# Designing a minibinder for bacterial ribosomal protein bS6

How can a small protein grip a surface that mixes oily side chains, positive charges and an exposed strand edge? Hydrophobic groups need cover, charges need partners or water, and backbone hydrogen bonds need precise alignment. This is the problem posed by our target, small ribosomal subunit protein bS6.

Target sequence: MQIGGSLRRYQAVLILDPDLEDKALEDFQAGFHKLLKKGKAVNVKELQADVRDMAHSIKKHPRTRFWRVAFDAEPDLIAKLKEEIRHDERLLRQMYLSVAPGQEEESSQEEKNG

Starting binder: DLERRLRYFEQKLRELGKERGFPRAYLSARENDDGDIIFTLYFSRSEDPDSFPSWSLVMIEFDEDDEDAEEDFAFDLEVALEIALEAYRQ

Predicted complex (target, then binder):
Amino acid sequence: MQIGGSLRRYQAVLILDPDLEDKALEDFQAGFHKLLKKGKAVNVKELQADVRDMAHSIKKHPRTRFWRVAFDAEPDLIAKLKEEIRHDERLLRQMYLSVAPGQEEESSQEEKNG
Amino acid sequence: DLERRLRYFEQKLRELGKERGFPRAYLSARENDDGDIIFTLYFSRSEDPDSFPSWSLVMIEFDEDDEDAEEDFAFDLEVALEIALEAYRQ
């Protein structure tokens, strides 16, 4: 049983230049992982790394490179991550997401069999 | 101002939520000391106002000098909603 109530589960959603060369992309990603490690984030997991067409609701970028990374961290790390990478030319947009605790989950597998 | 922006983006969130099966949604915003606007999304799969909403924290820089800023933010809301729905169903 672990006692430590300050960590929350976040996802960084980093929208990157779709035309990045492999080396530039890898360098950005390595830098971000280094920031996570420095900030003592744990349980780091890459969730998505692809280029997608954004056909109908996106006017500025018809294609984007998605990179999503989930991690456990103290909330104050989020502002530090944002500050550290906001001027990076490879980054188009950044977003940090957490579902707040206290949500009661309804079972969806208990549909009636009958 | 912030209130006008909040109303506009909340309308966009509601439209996106309806398309994805979330009949109730709303958006709140606060400004931090650095001038960043932090948005929290609230949405529910139920029309019942007594049901528990789920919510997400979204931290975005809103660049007032960008003529596409509203369009870019609408894109951010769509991405955030999709990811929140993914997390909600787990």
């Amino acid at each position: 049983m672990q006692i430590g109530g300050s960590l929350r589960r976040y996802q960084a959603v980093l929208i990157l230049d779709p035309d990045l060369e492999d080396k530039a992309l890898e360098d950005f990603q390595a830098g971000f992982h280094k920031l996570l490690k420095k900030g003592k984030a744990v349980n780091v997991k890459e969730l998505q790394a692809d280029v997608r067409d954004m056909a109908h609701s996106i006017k500025k970028h018809p294609r984007t490179r998605f990179w999503r990374v989930a991690f456990d961290a103290e909330p104050d790390l989020i502002a530090k991550l944002k500050e550290e990478i906001r001027h990076d030319e490879r980054l188009l947009r950044q977003m940090y997401l957490s579902v707040a605790p206290g949500q009661e989950e309804e079972s969806s597998q208990e549909e009636k069999n009958g | 101002d912030l209130e006008r922006r909040l109303r506009y983006f909340e309308q966009k969130l509601r439209e996106l939520g309806k398309e994805r099966g979330f009949p109730r949604a709303y958006l709140s915003a606060r400004e931090n000391d650095d001038g960043d606007i932090i948005f929290t999304l609230y949405f529910s799969r139920s029309e019942d106002p007594d049901s528990f909403p789920s919510w997400s924290l979204v931290m975005i820089e809103f660049d007032e000098d960008d003529e596409d800023a509203e369009e870019d933010f609408a894109f951010d809301l769509e991405v955030a909603l999709e990811i929140a729905l993914e997390a909600y169903r787990q």

All structures here are computer models of the complex, and every binding outcome is a prediction drawn from them.

The 90-residue binder pairs its third strand with the target's strand edge and lays its second helix against the adjoining surface. Each design is compared with the parent sequence, the best so far. Target residues are labelled as such; all others are the binder's.

## Design 1

Problem: What do Leu57→Gln in strand 3 and Ala74→Leu and Asp76→Leu in helix 2 achieve?

Solution: They are predicted to be advantageous, and this becomes the parent sequence. Leu76 gives up aspartate's salt bridge with target Arg93 but still packs against that residue and target Met95, plausibly a better setting for a hydrophobic group. Gln57 retains the backbone bond to target Ser98, and Leu74 has no lasting contact. The pose shifts, and no single mutation can be credited.

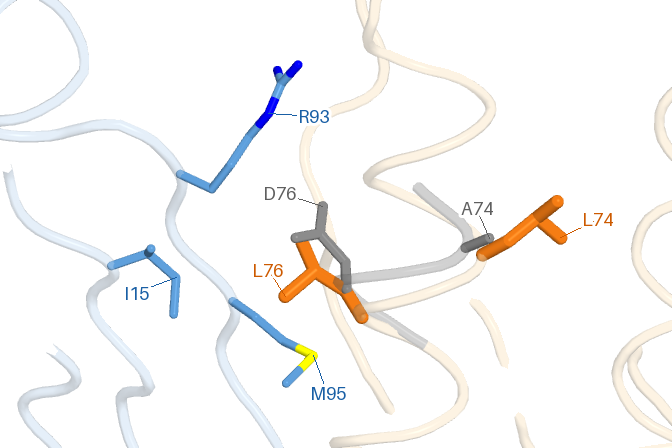
Asp76→Leu and Ala74→Leu with target Ile15, Arg93 and Met95; old side chains are gray, new ones orange and target residues blue. Throughout, dashed lines are the polar contacts of just the one model drawn; the text counts only contacts that most of the models share.

## Design 2

Problem: How does the new parent sequence take Asp34→His in a loop, Met59→Phe in strand 3 and helical Glu71→Leu?

Solution: They are predicted to be tolerated, without gain, so the parent sequence stays. Phe59 keeps methionine's packing on target Ile78, trading target Lys82 for Tyr96. Leu71 preserves a backbone bond to target His56, while His34 finds no partner.

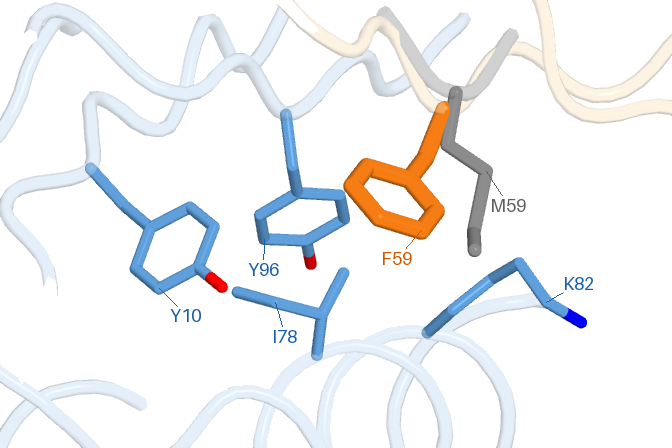
Met59→Phe with target Ile78, Lys82 and Tyr96.

## Design 3

Problem: What follows from Phe43→Met in strand 2, Glu67→Asn in a loop and helical Ala80→Leu?

Solution: The set is computed to be highly unfavorable. Neutral Asn67 loses the salt bridge to target Lys60, and position 43 loses a marginal contact. Leu80 reaches beyond target Met95 to Leu97, but its bulk may drive the accompanying shift in pose.

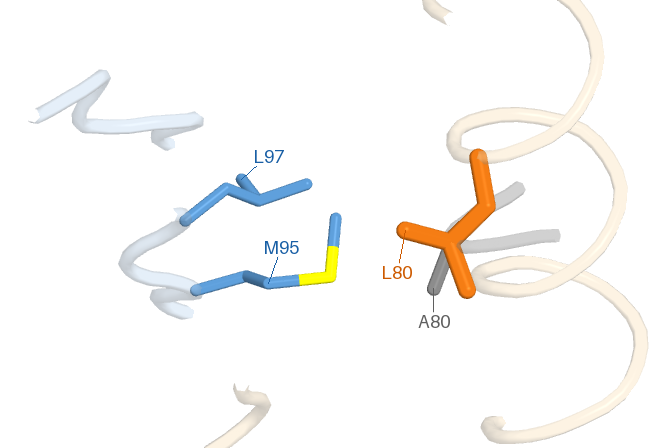
Ala80→Leu with target Met95 and Leu97.

## Design 4

Problem: What happens when helix 2 receives Asp72→Thr, Phe75→Ala and Leu76→Gly?

Solution: This is expected to hurt. Phe75 packed against target Met54, His56, Ile58 and Phe66; Ala75 and Gly76 only graze the surface. Thr72 cannot keep the salt bridge to target Arg93. Lost hydrophobic cover and charge pairing probably both matter.

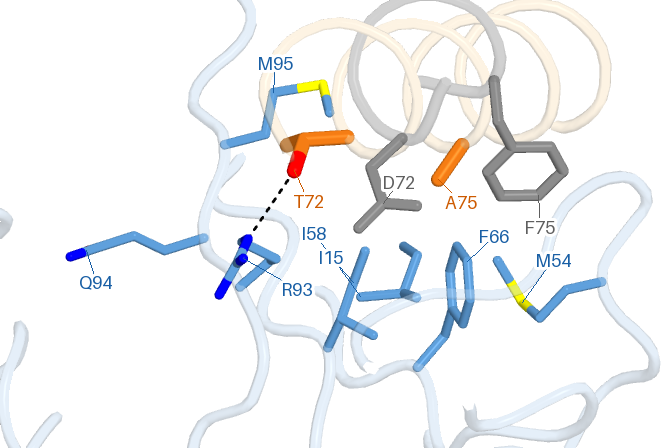
Asp72→Thr and Phe75→Ala with target Met54, Ile58, Phe66 and Arg93.

## Design 5

Problem: How do helical Asp72→Glu and Glu86→Asp fare with Gln90→Met at the tail?

Solution: The design is inferior by the score. Asp86, perhaps too short, loses the salt bridge to target Arg68. Glu72 still pairs with target Arg93 but drops the bond to target Lys59's backbone. Met90 makes no steady contact.

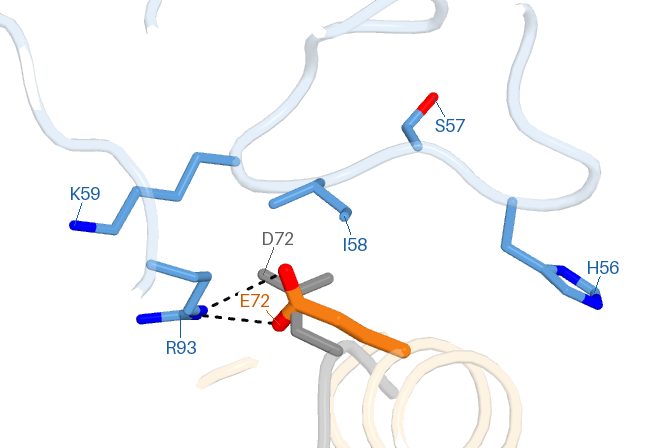
Asp72→Glu with target Ile58, Lys59 and Arg93.

## Design 6

Problem: What comes of Glu61→Gln in strand 3, Asp66→Asn in a loop and helical Tyr88→Arg?

Solution: They are predicted to be severely damaging, and the binder cannot be placed reliably. Glu61 and Asp66 had paired with target Arg86 and Arg93, and Tyr88 touched target Gln103. Removing two acids and adding a base plausibly suits this positive surface poorly.

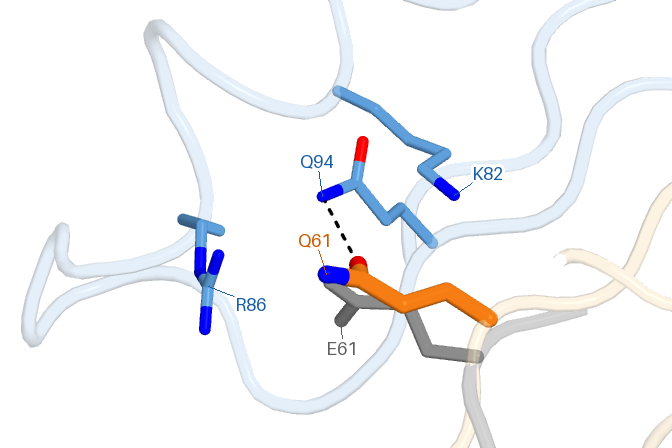
Glu61→Gln with target Lys82, Arg86 and Gln94.

## Design 7

Problem: What is the effect of Asp36→Ser in strand 2 with helical Leu76→Phe and Ala80→Leu?

Solution: It is computed to be strongly unfavorable. Ser36 forfeits the salt bridge to target Lys82. Phe76 and Leu80 add packing on target Ile15 and Leu97, respectively, yet the binder moves and loses its bonds to target Ser98. The extra bulk may pry the strands apart.

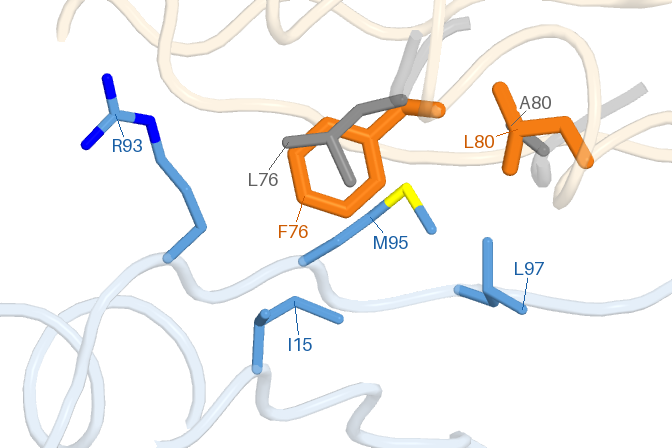
Leu76→Phe and Ala80→Leu with target Ile15, Met95 and Leu97.

## Design 8

Problem: Where do Met59→Leu and Ile60→Pro in strand 3, plus helical Ala80→Asn, lead?

Solution: They are expected to hurt badly, leaving no trustworthy pose. Met59 bonded to target Tyr96's backbone, while Ile60 and Ala80 packed on target Met95. Proline lacks an amide hydrogen and may distort the strand; polar asparagine may suit that oily spot poorly.

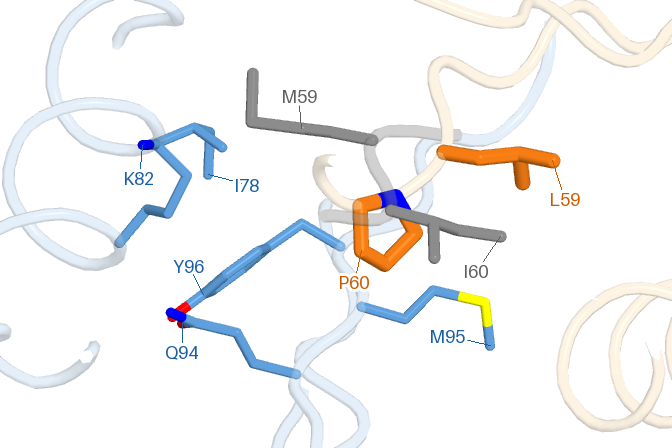
Met59→Leu and Ile60→Pro, overlaid on the parent's pose, with target Ile78, Met95 and Tyr96.

## Design 9

Problem: What about Asp34→Gln in a loop, Ser56→Pro in strand 3 and helical Leu76→Val?

Solution: The design is far inferior by the score, with no dependable placement. Proline removes the serine that bonded to target Ser98's backbone, and valine offers less reach toward target Met95. Either could contribute; Asp34 had only brushed the target.

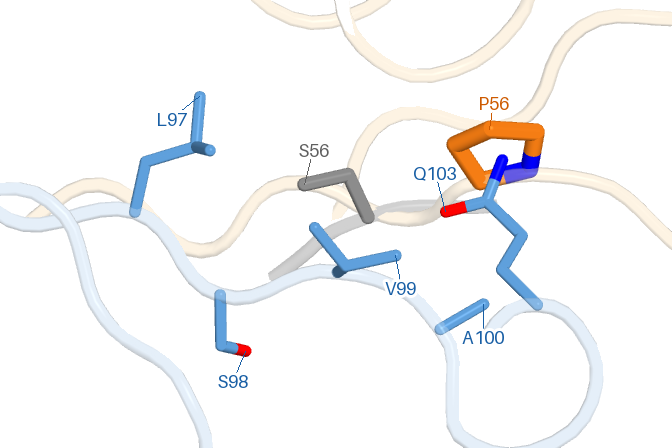
Ser56→Pro, overlaid on the parent's pose, with target Leu97, Ser98 and Val99.

## Design 10

Problem: How does helix 2 respond to Asp68→Glu, Ala69→Ser and Asp72→Tyr?

Solution: The combination is predicted to be damaging. Tyr72 gains packing on target Ile15, Met54 and His61 but loses the target Arg93 salt bridge. Glu68 leaves target Lys60 for His61, and Ser69 remains peripheral. The new contacts apparently cannot replace the charge pairs.

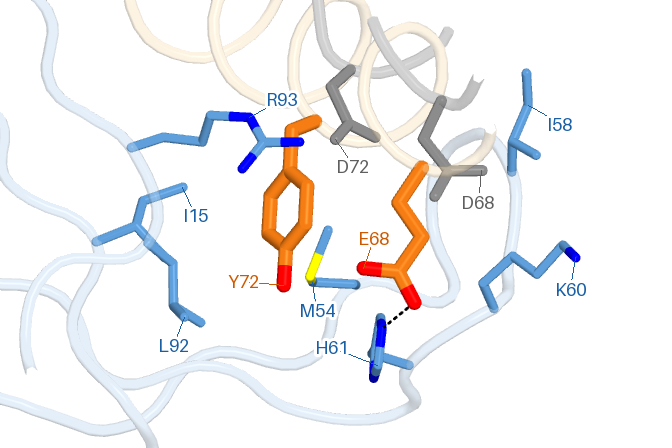
Asp72→Tyr and Asp68→Glu with target Ile15, Lys60, His61 and Arg93.

## Design 11

Problem: What results from Asp34→Val in a loop, Ser56→Glu in strand 3 and helical Leu76→Ile?

Solution: These are computed to be very unfavorable. Glu56 rests on target Val99 instead of bonding to target Ser98, and Glu67 loses its salt bridge. Ile76 keeps leucine's partners and Val34 has none. The contacts only partly explain so large a drop.

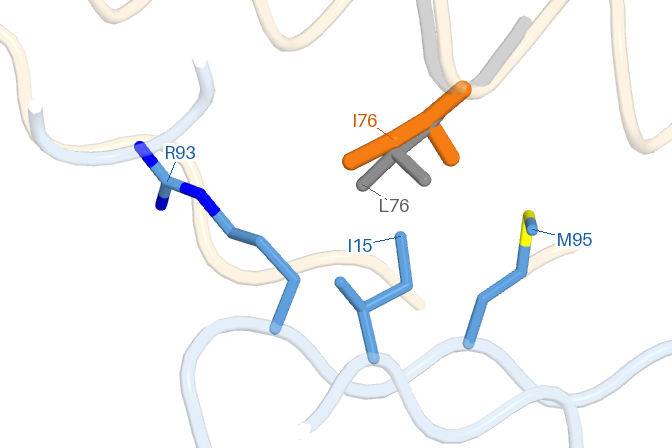
Leu76→Ile with target Ile15, Arg93 and Met95.

## Design 12

Problem: What do Glu71→Asp, Asp72→Glu and Ala87→Gly do in helix 2?

Solution: They are predicted to be roughly neutral and are not kept. Asp71 still touches target His56, and Glu72 holds both target Arg93 and target Lys59's backbone. Gly87 releases target Val99, and salt bridges from Glu61 and Glu67 lapse, so lost contacts do not always carry a predicted cost.

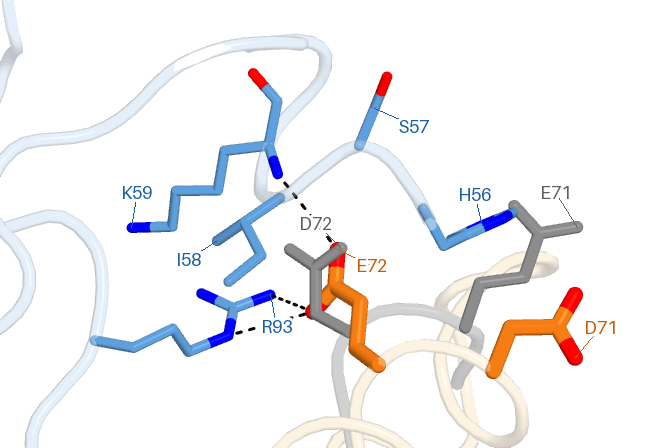
Asp72→Glu and Glu71→Asp with target His56, Lys59 and Arg93.

## Design 13

Problem: How does Glu61→Gln in strand 3 combine with helical Asp68→Tyr and Ala87→Tyr?

Solution: The trio is expected to hurt. Gln61 hydrogen-bonds to target Gln94 but loses the target Arg86 salt bridge, and Tyr68 abandons target Lys60. Tyr87, like alanine, packs on target Val99. Reduced negative charge is a likely cause.

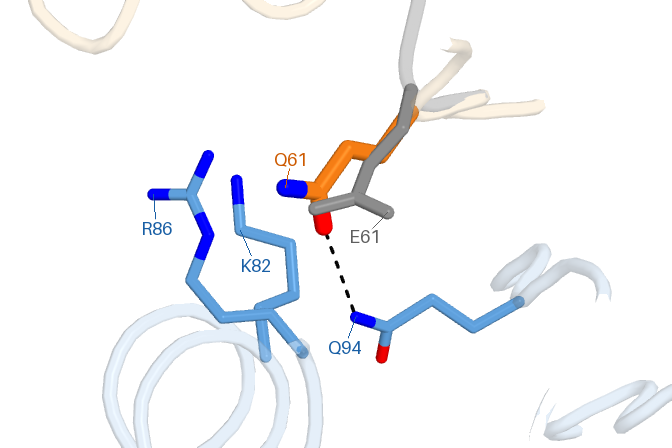
Glu61→Gln with target Lys82, Arg86 and Gln94.

## Design 14

Problem: What happens with Asp66→Lys in a loop, helical Glu71→Val and terminal Gln90→Met?

Solution: They are predicted to be highly damaging. Where aspartate paired with target Arg93, Lys66 puts positive charge beside target Arg93 and Lys59, suggesting repulsion. Val71 still touches target His56 but loses its backbone bond, and Met90 stays unengaged.

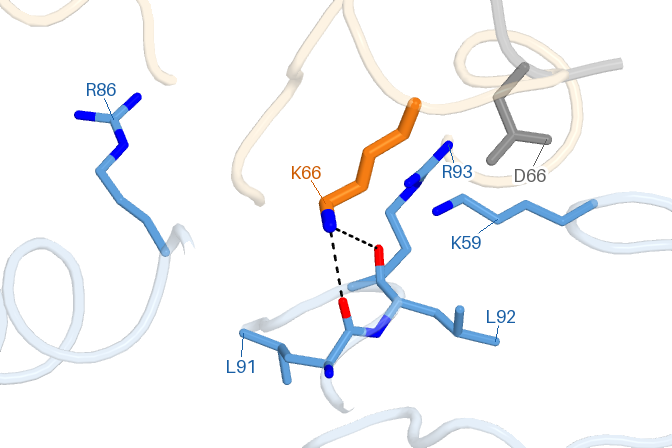
Asp66→Lys, with the old binder overlaid on the new pose, and target Lys59 and Arg93.

## Design 15

Problem: What follows from Asp34→His in a loop, Val58→Ala in strand 3 and helical Val79→Glu?

Solution: The design is far superior by the score and becomes the parent sequence. Glu79 keeps valine's packing on target Phe66 and Met95 while adding a salt bridge to target Arg52, so both its carbon chain and its charge find partners. Ala58 keeps target Met95 but releases Leu97, perhaps easing the shift in pose. His34 now bonds to target Glu83, Asp36 switches to target Arg86, and Ser56 to target Ala100's backbone. Individual contributions remain unresolved.

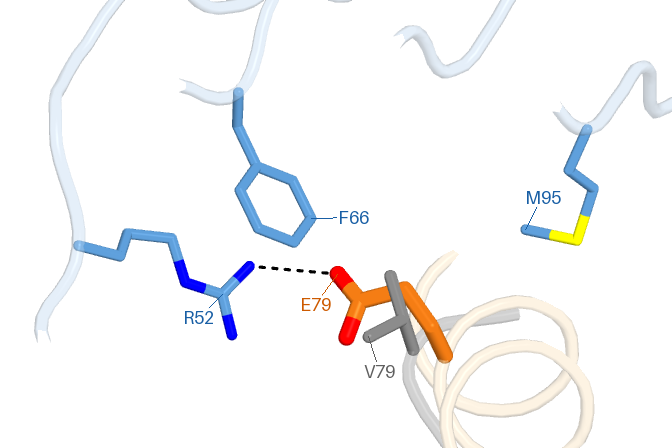
Val79→Glu with target Arg52, Phe66 and Met95.

## Design 16

Problem: How does this parent sequence handle Glu67→Ala in a loop and helical Asp72→Glu and Glu79→Val?

Solution: The set is computed to be sharply unfavorable. Ala67 and Val79 lose the salt bridges to target Lys60 and Arg52, and the shifted pose breaks His34's bond. Glu72 keeps its polar contacts and was tolerated in design 12, making the two removed acids likelier causes.

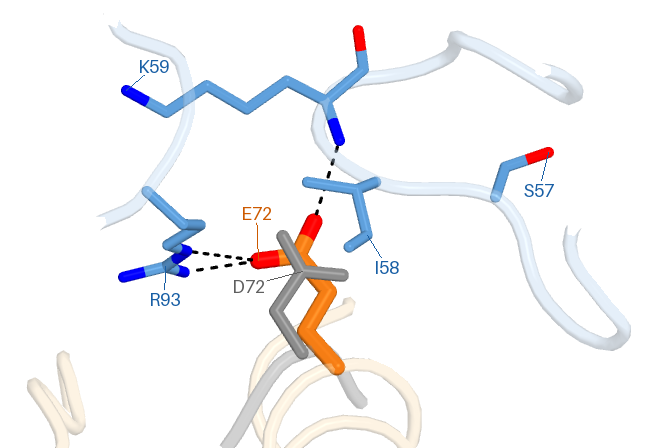
Asp72→Glu with target Ile58, Lys59 and Arg93.

## Design 17

Problem: What do Ser44→Asn in strand 2, Arg45→Thr in the next loop and helical Phe75→Trp produce?

Solution: They are expected to hurt greatly. Trp75 has the same partners as phenylalanine, neither Asn44 nor Thr45 engages the target, and Tyr88 loses its bond to target Ala100. These modest changes leave the size of the drop unexplained.

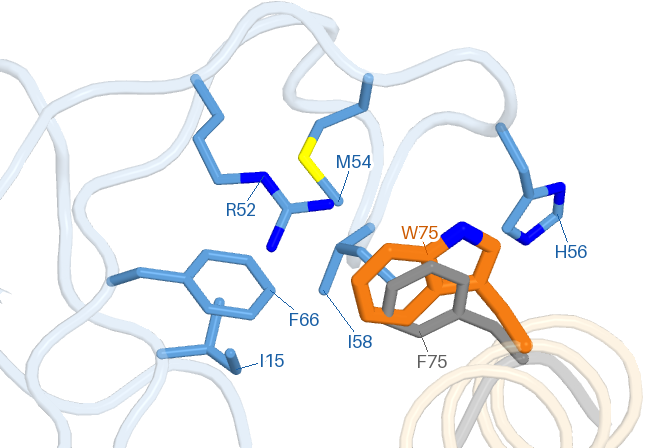
Phe75→Trp with target Met54, Ile58 and Phe66.

## Design 18

Problem: How do Ser56→Asp and Met59→His in strand 3 fare with helical Phe75→Met?

Solution: They are predicted to be very damaging. Asp56 loses the bond to target Ala100's backbone. His59 keeps strand pairing but no longer packs on target Ile78 and Tyr96, and Met75 trades target Phe66 for His56. Poorer hydrophobic cover probably contributes.

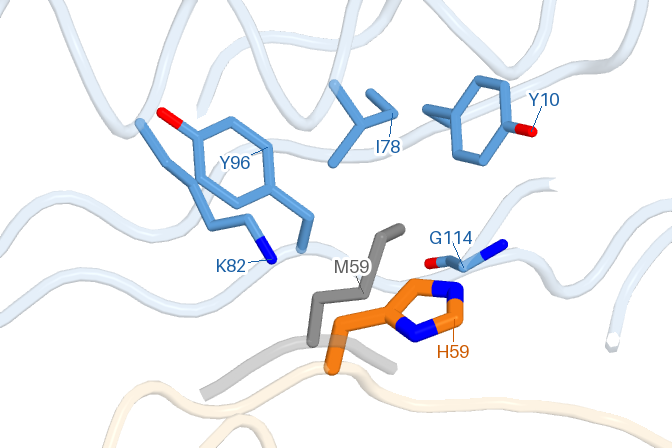
Met59→His with target Ile78, Lys82 and Tyr96.

## What the predictions favor

Design 15 is best overall, with a confidently modeled interface and far better predicted binding than the start. It carries Asp34→His, Leu57→Gln, Val58→Ala, Ala74→Leu, Asp76→Leu and Val79→Glu.

Final binder: DLERRLRYFEQKLRELGKERGFPRAYLSARENDHGDIIFTLYFSRSEDPDSFPSWSQAMIEFDEDDEDAEEDFLFLLEEALEIALEAYRQ

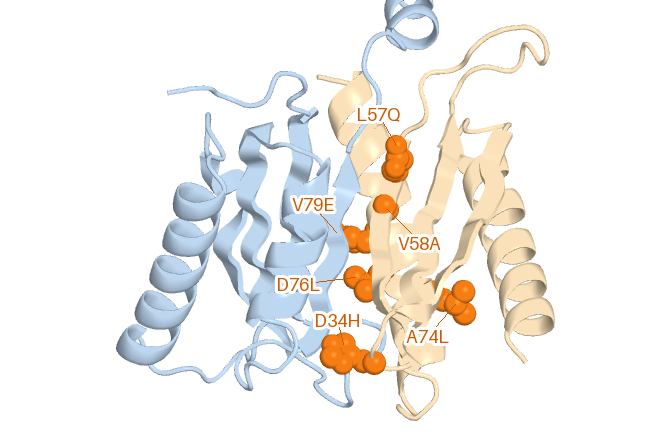
The final complex, with the target pale blue, the binder pale orange and side chains changed from the start as orange spheres.

Because mutations came in groups, these preferences are inferences. The predictions favor an intact strand, with positions 57 and 59 pairing to target Ser98 and Tyr96, a hydrogen-bonding serine at 56, and methionine or possibly phenylalanine at 59. They favor Phe75 against target Met54, Ile58 and Phe66, with Ile60, Leu76 and small Ala80 over target Met95.

Around this core, they favor acids: 36 and 61 facing target Arg86, 66 and 72 facing target Arg93, 67 and 68 facing target Lys60, and glutamate at 79 reaching target Arg52. They disfavor removing these acids, positive charge at 66, proline in strand 3, and larger side chains at 80.